Designing a minibinder against Noca_0318

The binder covers a largely acidic surface of Noca_0318, a nucleoid-associated protein from Nocardioides sp. The site consists of an aspartate-rich helix, a short stretch of strand and the neighboring loops. Every structure here is modelled, so every effect on binding is a prediction rather than a measurement.

Target sequence: MSQNPFEALGGGGFDMNALLQQAQQMQEQLQSAQERLTETVVDGTVAGGAVTVKVNGVGELVGVEIRAGGFDGSDPDDLSDLGDMIIAAYRDAKAQADALAGEALGPLAGGAEGLPGMPGQLGF

Starting binder, 68 residues: SSPRVRTYLAVLRRRAAKLAEARASGRASREEIERLKRIIAGVGQDLLKDPDLSPEQRRTVRRRIRAL

Backbone model:
Amino acid sequence: MSQNPFEALGGGGFDMNALLQQAQQMQEQLQSAQERLTETVVDGTVAGGAVTVKVNGVGELVGVEIRAGGFDGSDPDDLSDLGDMIIAAYRDAKAQADALAGEALGPLAGGAEGLPGMPGQLGF
Amino acid sequence: SSPRVRTYLAVLRRRAAKLAEARASGRASREEIERLKRIIAGVGQDLLKDPDLSPEQRRTVRRRIRAL
């Protein structure tokens, strides 16, 4: 039976054991980075600090802070405006969280592209 | 225009209308009026940083901040 084409090419500059170790180390680094991102919190603020939303590095909403006296809880229009401001603050925090995740995970995802038989990029 | 800009403009418009009502009624406390002014100024400042805001919209936002 003829040789596996990858084994034939590997004799010249390919090392399956090194590639497997690299893939395993990369998986561990990705998991560790995501654990650290979960513990990292960023703030999004709007309306001069009247509303602050806290999001972690994996995009989870973990806190909302509203300055007292800015919105009348008995007024439906004020509650609607508050809801709009919370969403706006969340979008700001989420953009920051996505940037942190891209910085922490992007190099790791790019490294997987070099492995034989694997997709050129991870799904993040 | 971006959904973010539309939302902020709607909030700005509603908050400005509330301020005008409060002033016209004479029933609002000084503290209530100052809180409305701070929200309007804050939303307006956020809008002025947004690149999707048109020149006409920028003029309107600046005018509302000056009228506070």

The binder meets this surface with its first two helices. All changes are made in the binder, and each candidate is built from and compared with the current lead, initially the starting design.

1. Would T7V and R14K in helix 1, with G42I in helix 2, strengthen the predicted grip on the target? Result: No, the modelled grip weakens, and the starting design stays. Before the changes, binder Thr7 rests against target Asp84, binder Arg14 forms salt bridges with target Asp81 and Asp84, and binder Gly42 grazes target Ala47 and Gly48. The candidate cannot be placed reliably, so no single change can be blamed.

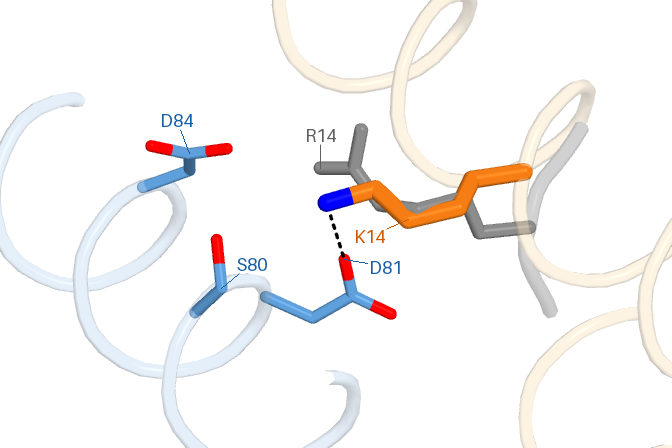
R14K near target Ser80, Asp81 and Asp84, with the old side chain gray, the new one orange and target residues blue. These views use one predicted model apiece and draw its polar contacts as dashes; the description keeps to bonds found in a majority of the models.

2. Is R4M in helix 1 positive, negative or null for predicted affinity? Result: Positive in the model, and this becomes the current lead. Binder Arg4 only brushes target Arg91, whereas methionine lies against both Ala88 and Arg91. A flexible, uncharged side chain probably helps by adding nonpolar contact and removing a positive charge from beside another.

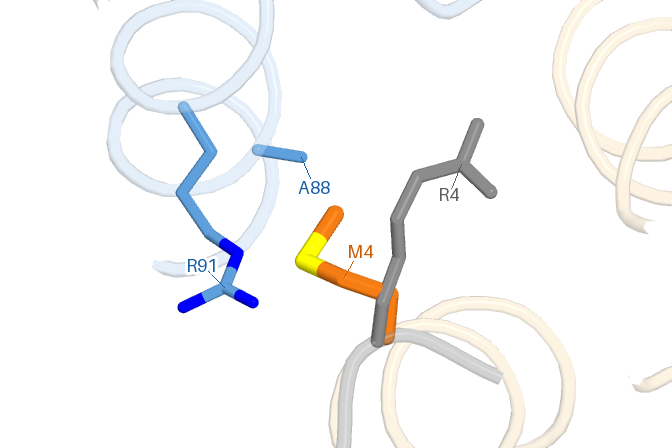
R4M beside target Ala88 and Arg91.

3. Do M4P and K18R in helix 1, with E32R in helix 2, sacrifice predicted binding strength? Result: Yes, computed strength falls sharply, and none is kept. In the current lead, binder Met4 contacts target Ala88 and Arg91, binder Lys18 pairs with target Asp75 and Asp78, and binder Glu32 has no lasting partner. Proline may disturb the helix, but there is no dependable bound structure to check.

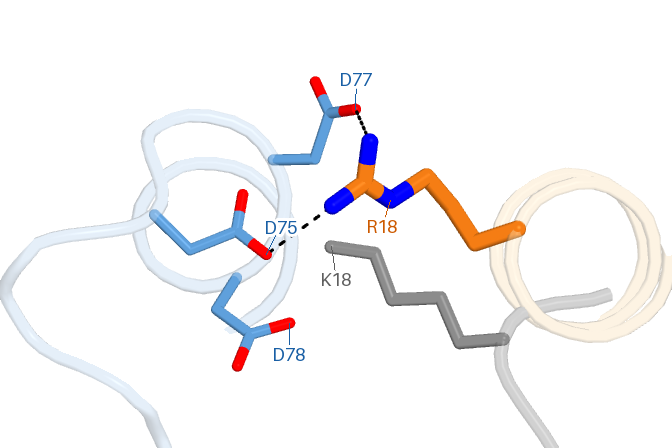
K18R near target Asp75, Asp77 and Asp78.

4. Before K18R alone goes on the order sheet, is it expected to hurt binding? Result: Yes, predicted binding suffers badly, so lysine stays. Arginine retains the charge that pairs with target Asp75 and Asp78, yet the binder no longer settles into a convincing position. Its larger, flatter tip may fit poorly in this particular design, though the contacts offer no explanation.

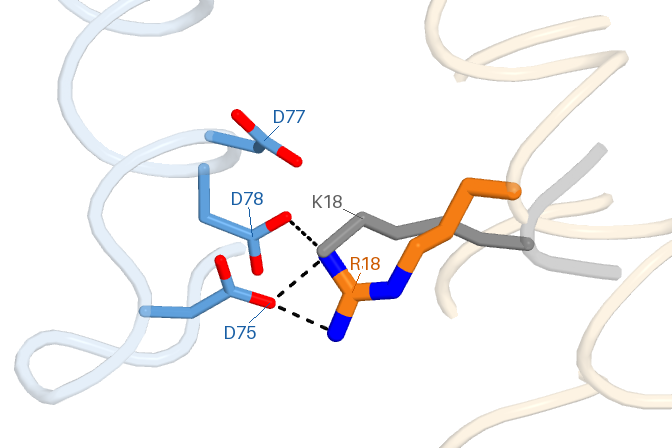
K18R with target Asp75, Asp77 and Asp78.

5. Plainly put, does T7L in helix 1 help or harm modelled binding? Result: It harms modelled binding and is set aside. Leucine keeps threonine's contact with target Asp84 and adds Ile87. Other contacts appear too, but binder Met4 leaves target Ala88, binder Tyr8 leaves target Met85, and binder Lys18 loses its bridge to target Asp78. With these neighbors, the extra bulk seems to cost more than it gains.

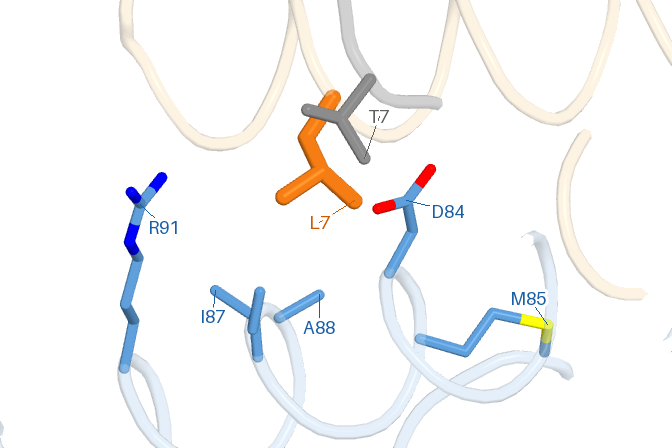
T7L among target Asp84, Met85, Ile87, Ala88 and Arg91.

6. Would T7L, Y8L and K18R together in helix 1 strengthen the predicted grip? Result: Yes, computed binding strengthens, and all three enter the current lead. Binder Leu7 reaches target Asp84 and Ile87, while binder Leu8 keeps tyrosine's contact with target Ala88 but not Met85. Binder Arg18 bridges target Asp75 and Asp78 and touches Asp77, and binder Arg35 gains a bridge to target Asp72. T7L and K18R each fare worse alone, so the smaller residue at position 8 may let them settle, but Y8L is never tested by itself.

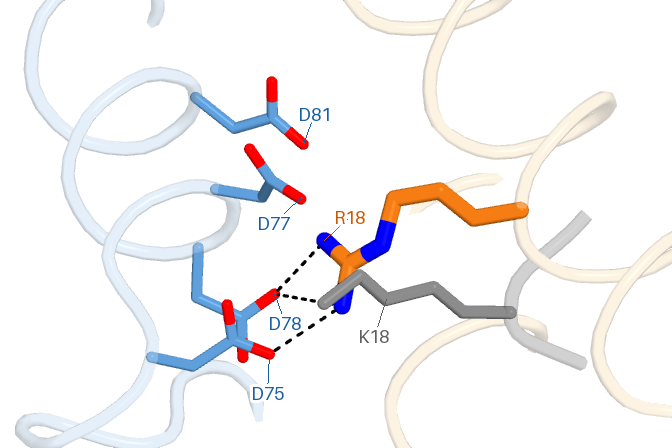
K18R alongside target Asp75, Asp77, Asp78 and Asp81.

7. Is V43M in helix 2 positive, negative or null for computed affinity? Result: The prediction is most likely negative, and valine stays. Binder Val43 already touches target Met85, and methionine adds Ala47. Among other shifts, binder Arg15 loses its hydrogen bond to the backbone of target Gly70, so the longer side chain may unsettle the fit at that loop.

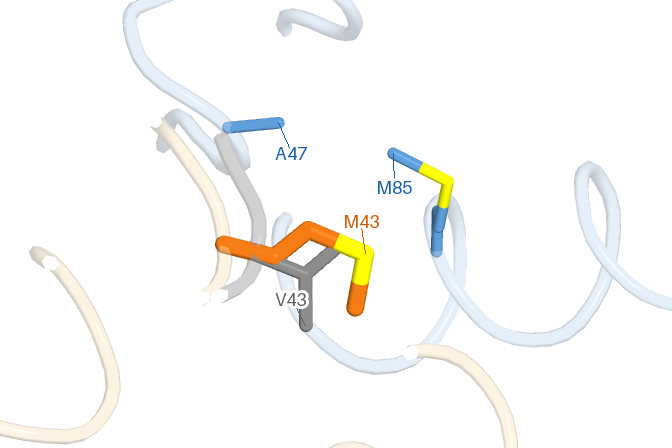
V43M beside target Ala47 and Met85.

8. Does P3E, near the start of helix 1, sacrifice predicted binding strength? Result: No, predicted strength improves, and the change joins the current lead. Both proline and glutamate lie against target Arg91, but binder Met4 now reaches target Asp92 and binder Leu7 reaches target Ala88. A negative charge plausibly suits the nearby arginine, although no salt bridge appears.

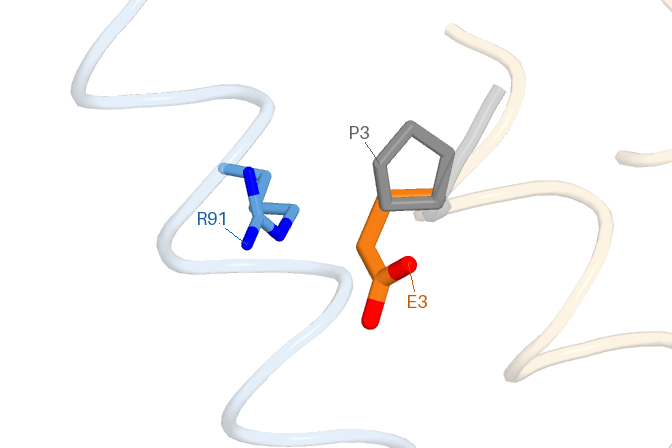
P3E next to target Arg91.

9. Before E3N, V11H and R18N in helix 1 are ordered, are they expected to hurt binding? Result: Yes, modelled binding suffers greatly, and the current lead stands. Binder Asn3 lets go of target Arg91, and binder Asn18 loses the bridges to target Asp75 and Asp78. The binder shifts, its His11 meeting target Phe71 and Met85 where valine meets Asp81 and Met85. Lost charge pairing and a bulkier, more polar residue mid-interface could both contribute.

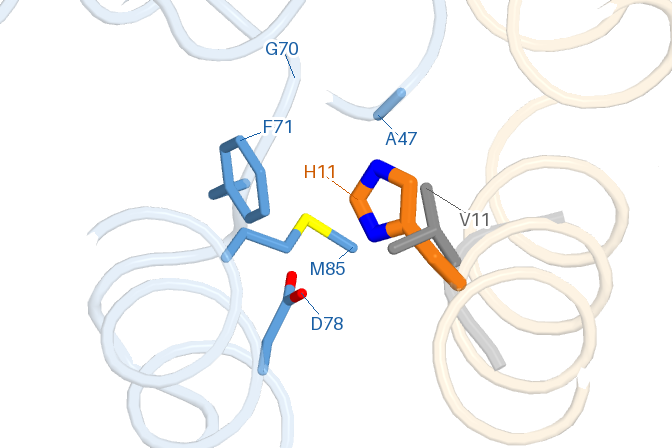
V11H with target Ala47, Gly70, Phe71, Asp78 and Met85, the old binder overlaid on the new pose.

10. Does R38T in helix 2 help or harm predicted binding? Result: Neither, really, according to the model, so arginine stays. Binder Arg38 donates a hydrogen bond to the backbone of target Gly69, while threonine makes no lasting contact. That bond appears dispensable, or small adjustments elsewhere make up for it.

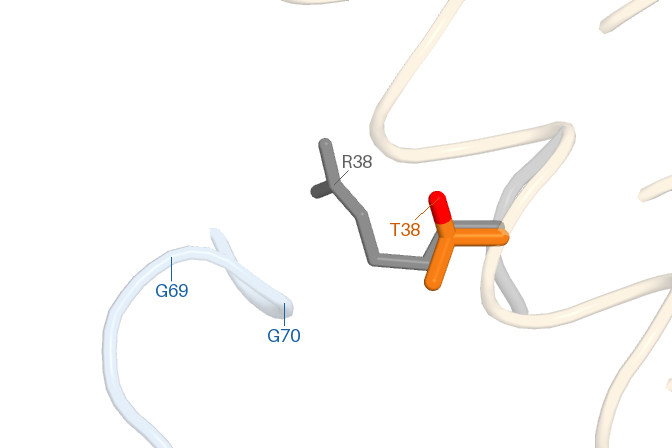
R38T near target Gly69 and Gly70.

11. Would L7T and R15L in helix 1, with G42R in helix 2, tighten the modelled grip? Result: No, the predicted grip is far weaker, and none is kept. In the current lead, binder Leu7 covers target Asp84, Ile87 and Ala88, and binder Arg15 bridges target Asp78 and Asp81 while bonding to the Gly70 backbone. Leucine cannot replace those polar links, and arginine at binder position 42 may crowd target Ala47. Without a trustworthy pose, these remain inferences.

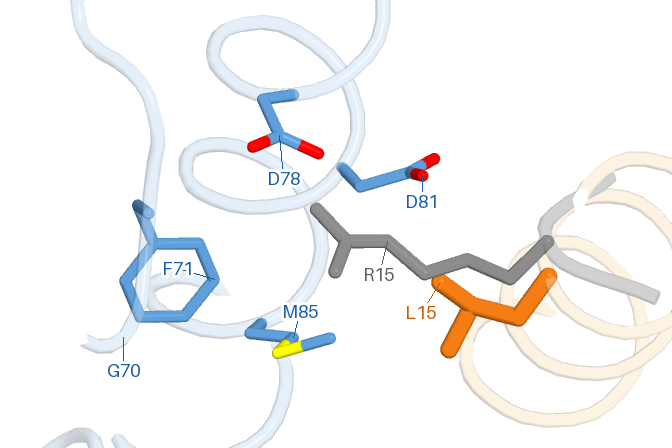
R15L among target Gly70, Phe71, Asp78, Asp81 and Met85.

12. Are A10G in helix 1, L53A in a loop and T60V in helix 3 together positive, negative or null for predicted affinity? Result: Slightly positive in the model, and all three pass into the current lead. None of these positions touches the target consistently before or after, so the contacts leave the small gain unexplained.

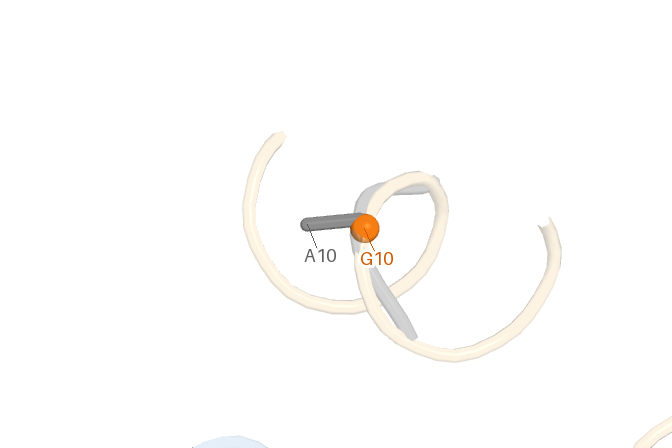
A10G, with no target residue close enough to draw.

13. Do E3P and L9F in helix 1, with S54T in a loop, sacrifice computed binding strength? Result: No, predicted strength is roughly preserved, and the current lead stays. Proline touches target Arg91 as glutamate does, and binder positions 9 and 54 remain off the interface. Binder Leu7 slips from target Ala88, while binder Arg38 gains packing against target Gly69. Glutamate thus seems inessential in this combination.

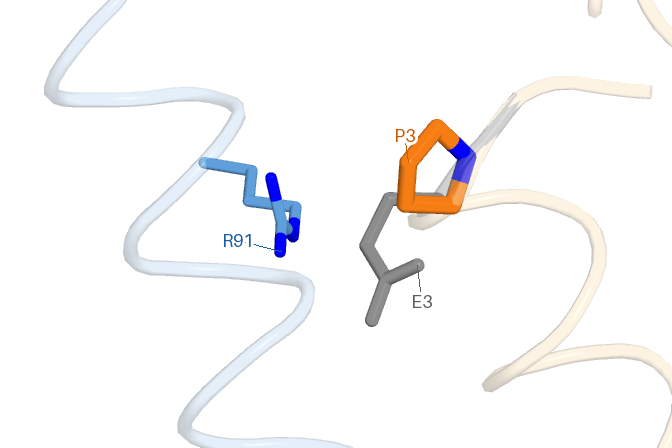
E3P next to target Arg91.

14. Before E3P, M4Y and L7T in helix 1 go on the order sheet, are they predicted to hurt binding? Result: Yes, computed binding suffers, and they are dropped. Binder Pro3 only grazes target Arg91, binder Tyr4 keeps target Ala88 but loses Asp92, and binder Thr7 keeps target Asp84 but loses Ile87 and Ala88. Thinner packing along the target helix is the likely shared cost.

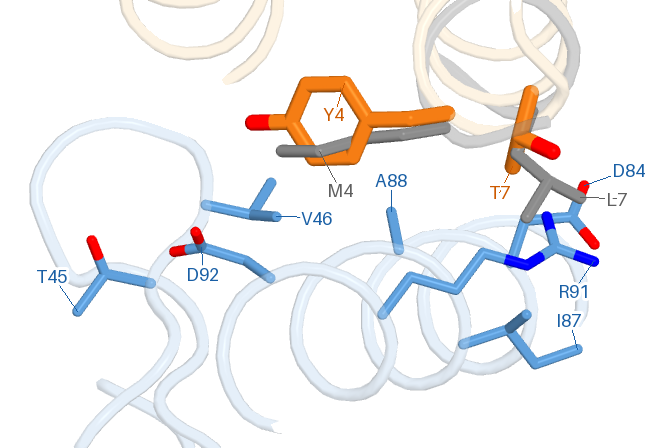
M4Y and L7T with target residues including Asp84, Ile87, Ala88, Arg91 and Asp92.

15. Plainly put, does M4S in helix 1 help or harm predicted binding? Result: It harms predicted binding, so methionine stays. Binder Met4 rests on target Ala88 and Asp92, whereas serine scarcely reaches Ala88 and Arg91. Binder Leu7 also loses target Ala88, and binder Arg35 loses its bridge to target Asp72. Serine is probably too short and polar to fill this spot.

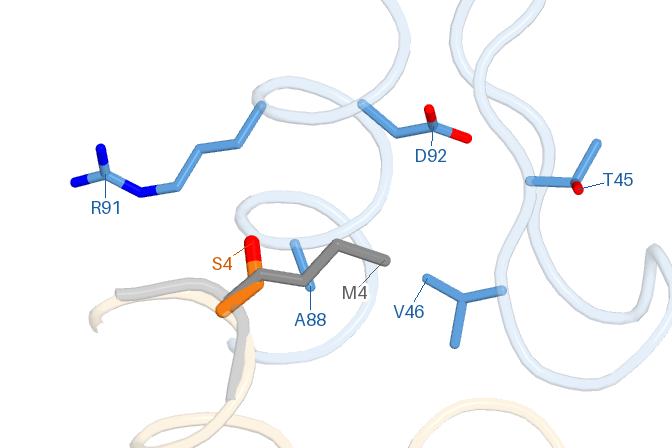
M4S near target Thr45, Val46, Ala88, Arg91 and Asp92.

16. Would E3W in helix 1, with R35Y and G42V in helix 2, strengthen the computed grip? Result: No, predicted binding weakens severely, and the current lead holds. Binder Arg35 lies along target Gly69, Gly70 and Phe71 and forms a salt bridge with Asp72 that tyrosine cannot supply. The other changes add bulk where binder Glu3 meets target Arg91 and binder Gly42 skims target Ala47. No reliable pose emerges, and the three effects cannot be separated.

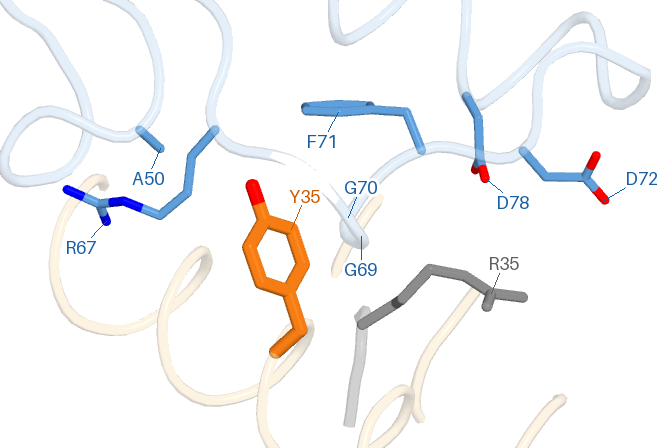
R35Y with target residues including Gly69, Gly70, Phe71 and Asp72.

17. Is R14E in helix 1 positive, negative or null for modelled affinity? Result: The prediction is strongly negative, and arginine stays. Binder Arg14 bridges target Asp81 and Asp84, while glutamate puts a negative charge beside target Asp77 and Asp81. Binder Leu7 also comes away from target Asp84 and Ala88. Attraction turning into repulsion is the likeliest cause.

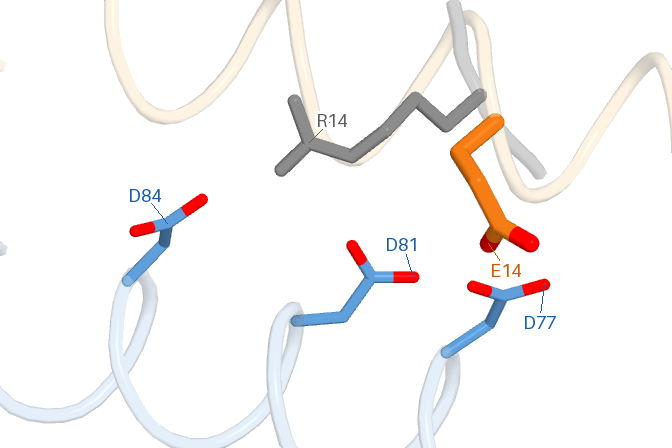
R14E beside target Asp77, Asp81 and Asp84.

18. Do L8I and R18N in helix 1, with D46I in helix 2, sacrifice predicted binding strength? Result: Yes, the computed loss is large, and none is adopted. Beforehand, binder Leu8 touches target Ala88, binder Arg18 bridges target Asp75 and Asp78, and binder Asp46 touches target Val46 and hydrogen-bonds to the Ala47 backbone. The new side chains cannot reproduce those bridges or that bond, which may matter, but the candidate's placement is too uncertain to tell.

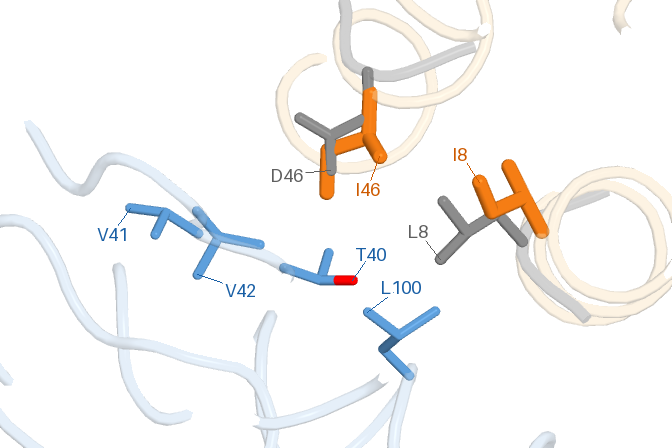
D46I and L8I with target Thr40, Val41, Val42 and Leu100, the old binder overlaid on the new pose.

The best design overall is candidate 12, which carries P3E, R4M, T7L, Y8L, A10G, K18R, L53A and T60V. It is predicted to bind far better than the starting design, and its interface is modelled with confidence.

Final sequence: SSEMVRLLLGVLRRRAARLAEARASGRASREEIERLKRIIAGVGQDLLKDPDASPEQRRVVRRRIRAL

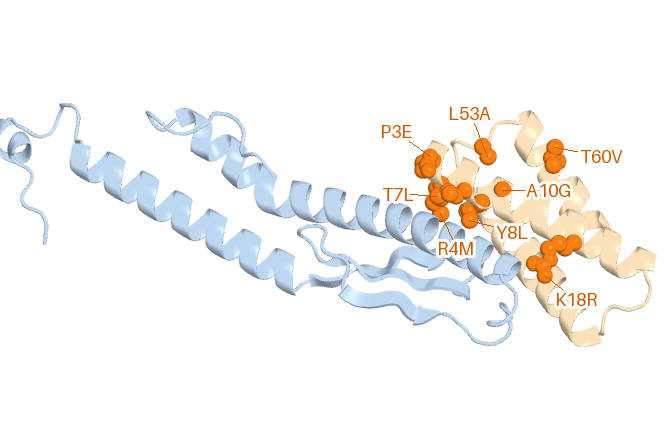
The whole final complex, with the target pale blue, the binder pale orange and side chains that differ from the start as orange spheres.

The predictions favor a binder that meets the target's aspartates with positive charge. Binder Arg14, Arg15 and Arg18 between them pair with target Asp75, Asp78, Asp81 and Asp84, and binder Arg35 pairs with target Asp72. Near target Arg91 the preference differs, with methionine favored over arginine at binder position 4 and glutamate useful, though apparently optional, at position 3.

They also favor medium-sized nonpolar side chains along the target helix: binder Met4, Leu7 and Leu8 around target Ala88, and binder Val11, Ile39 and Val43 around target Met85. Binder Asp46 adds a hydrogen bond to the target backbone. The binder's Leu7 and Arg18 are best taken as a set with Leu8, since each is unfavorable when introduced alone.

The models argue against an acid at binder position 14, a small polar residue at 4 and, less surely, a longer side chain at 43. Removing the charge at binder positions 15, 18 or 35, or enlarging its Gly42, also looks risky, although that evidence comes only from candidates with several changes at once.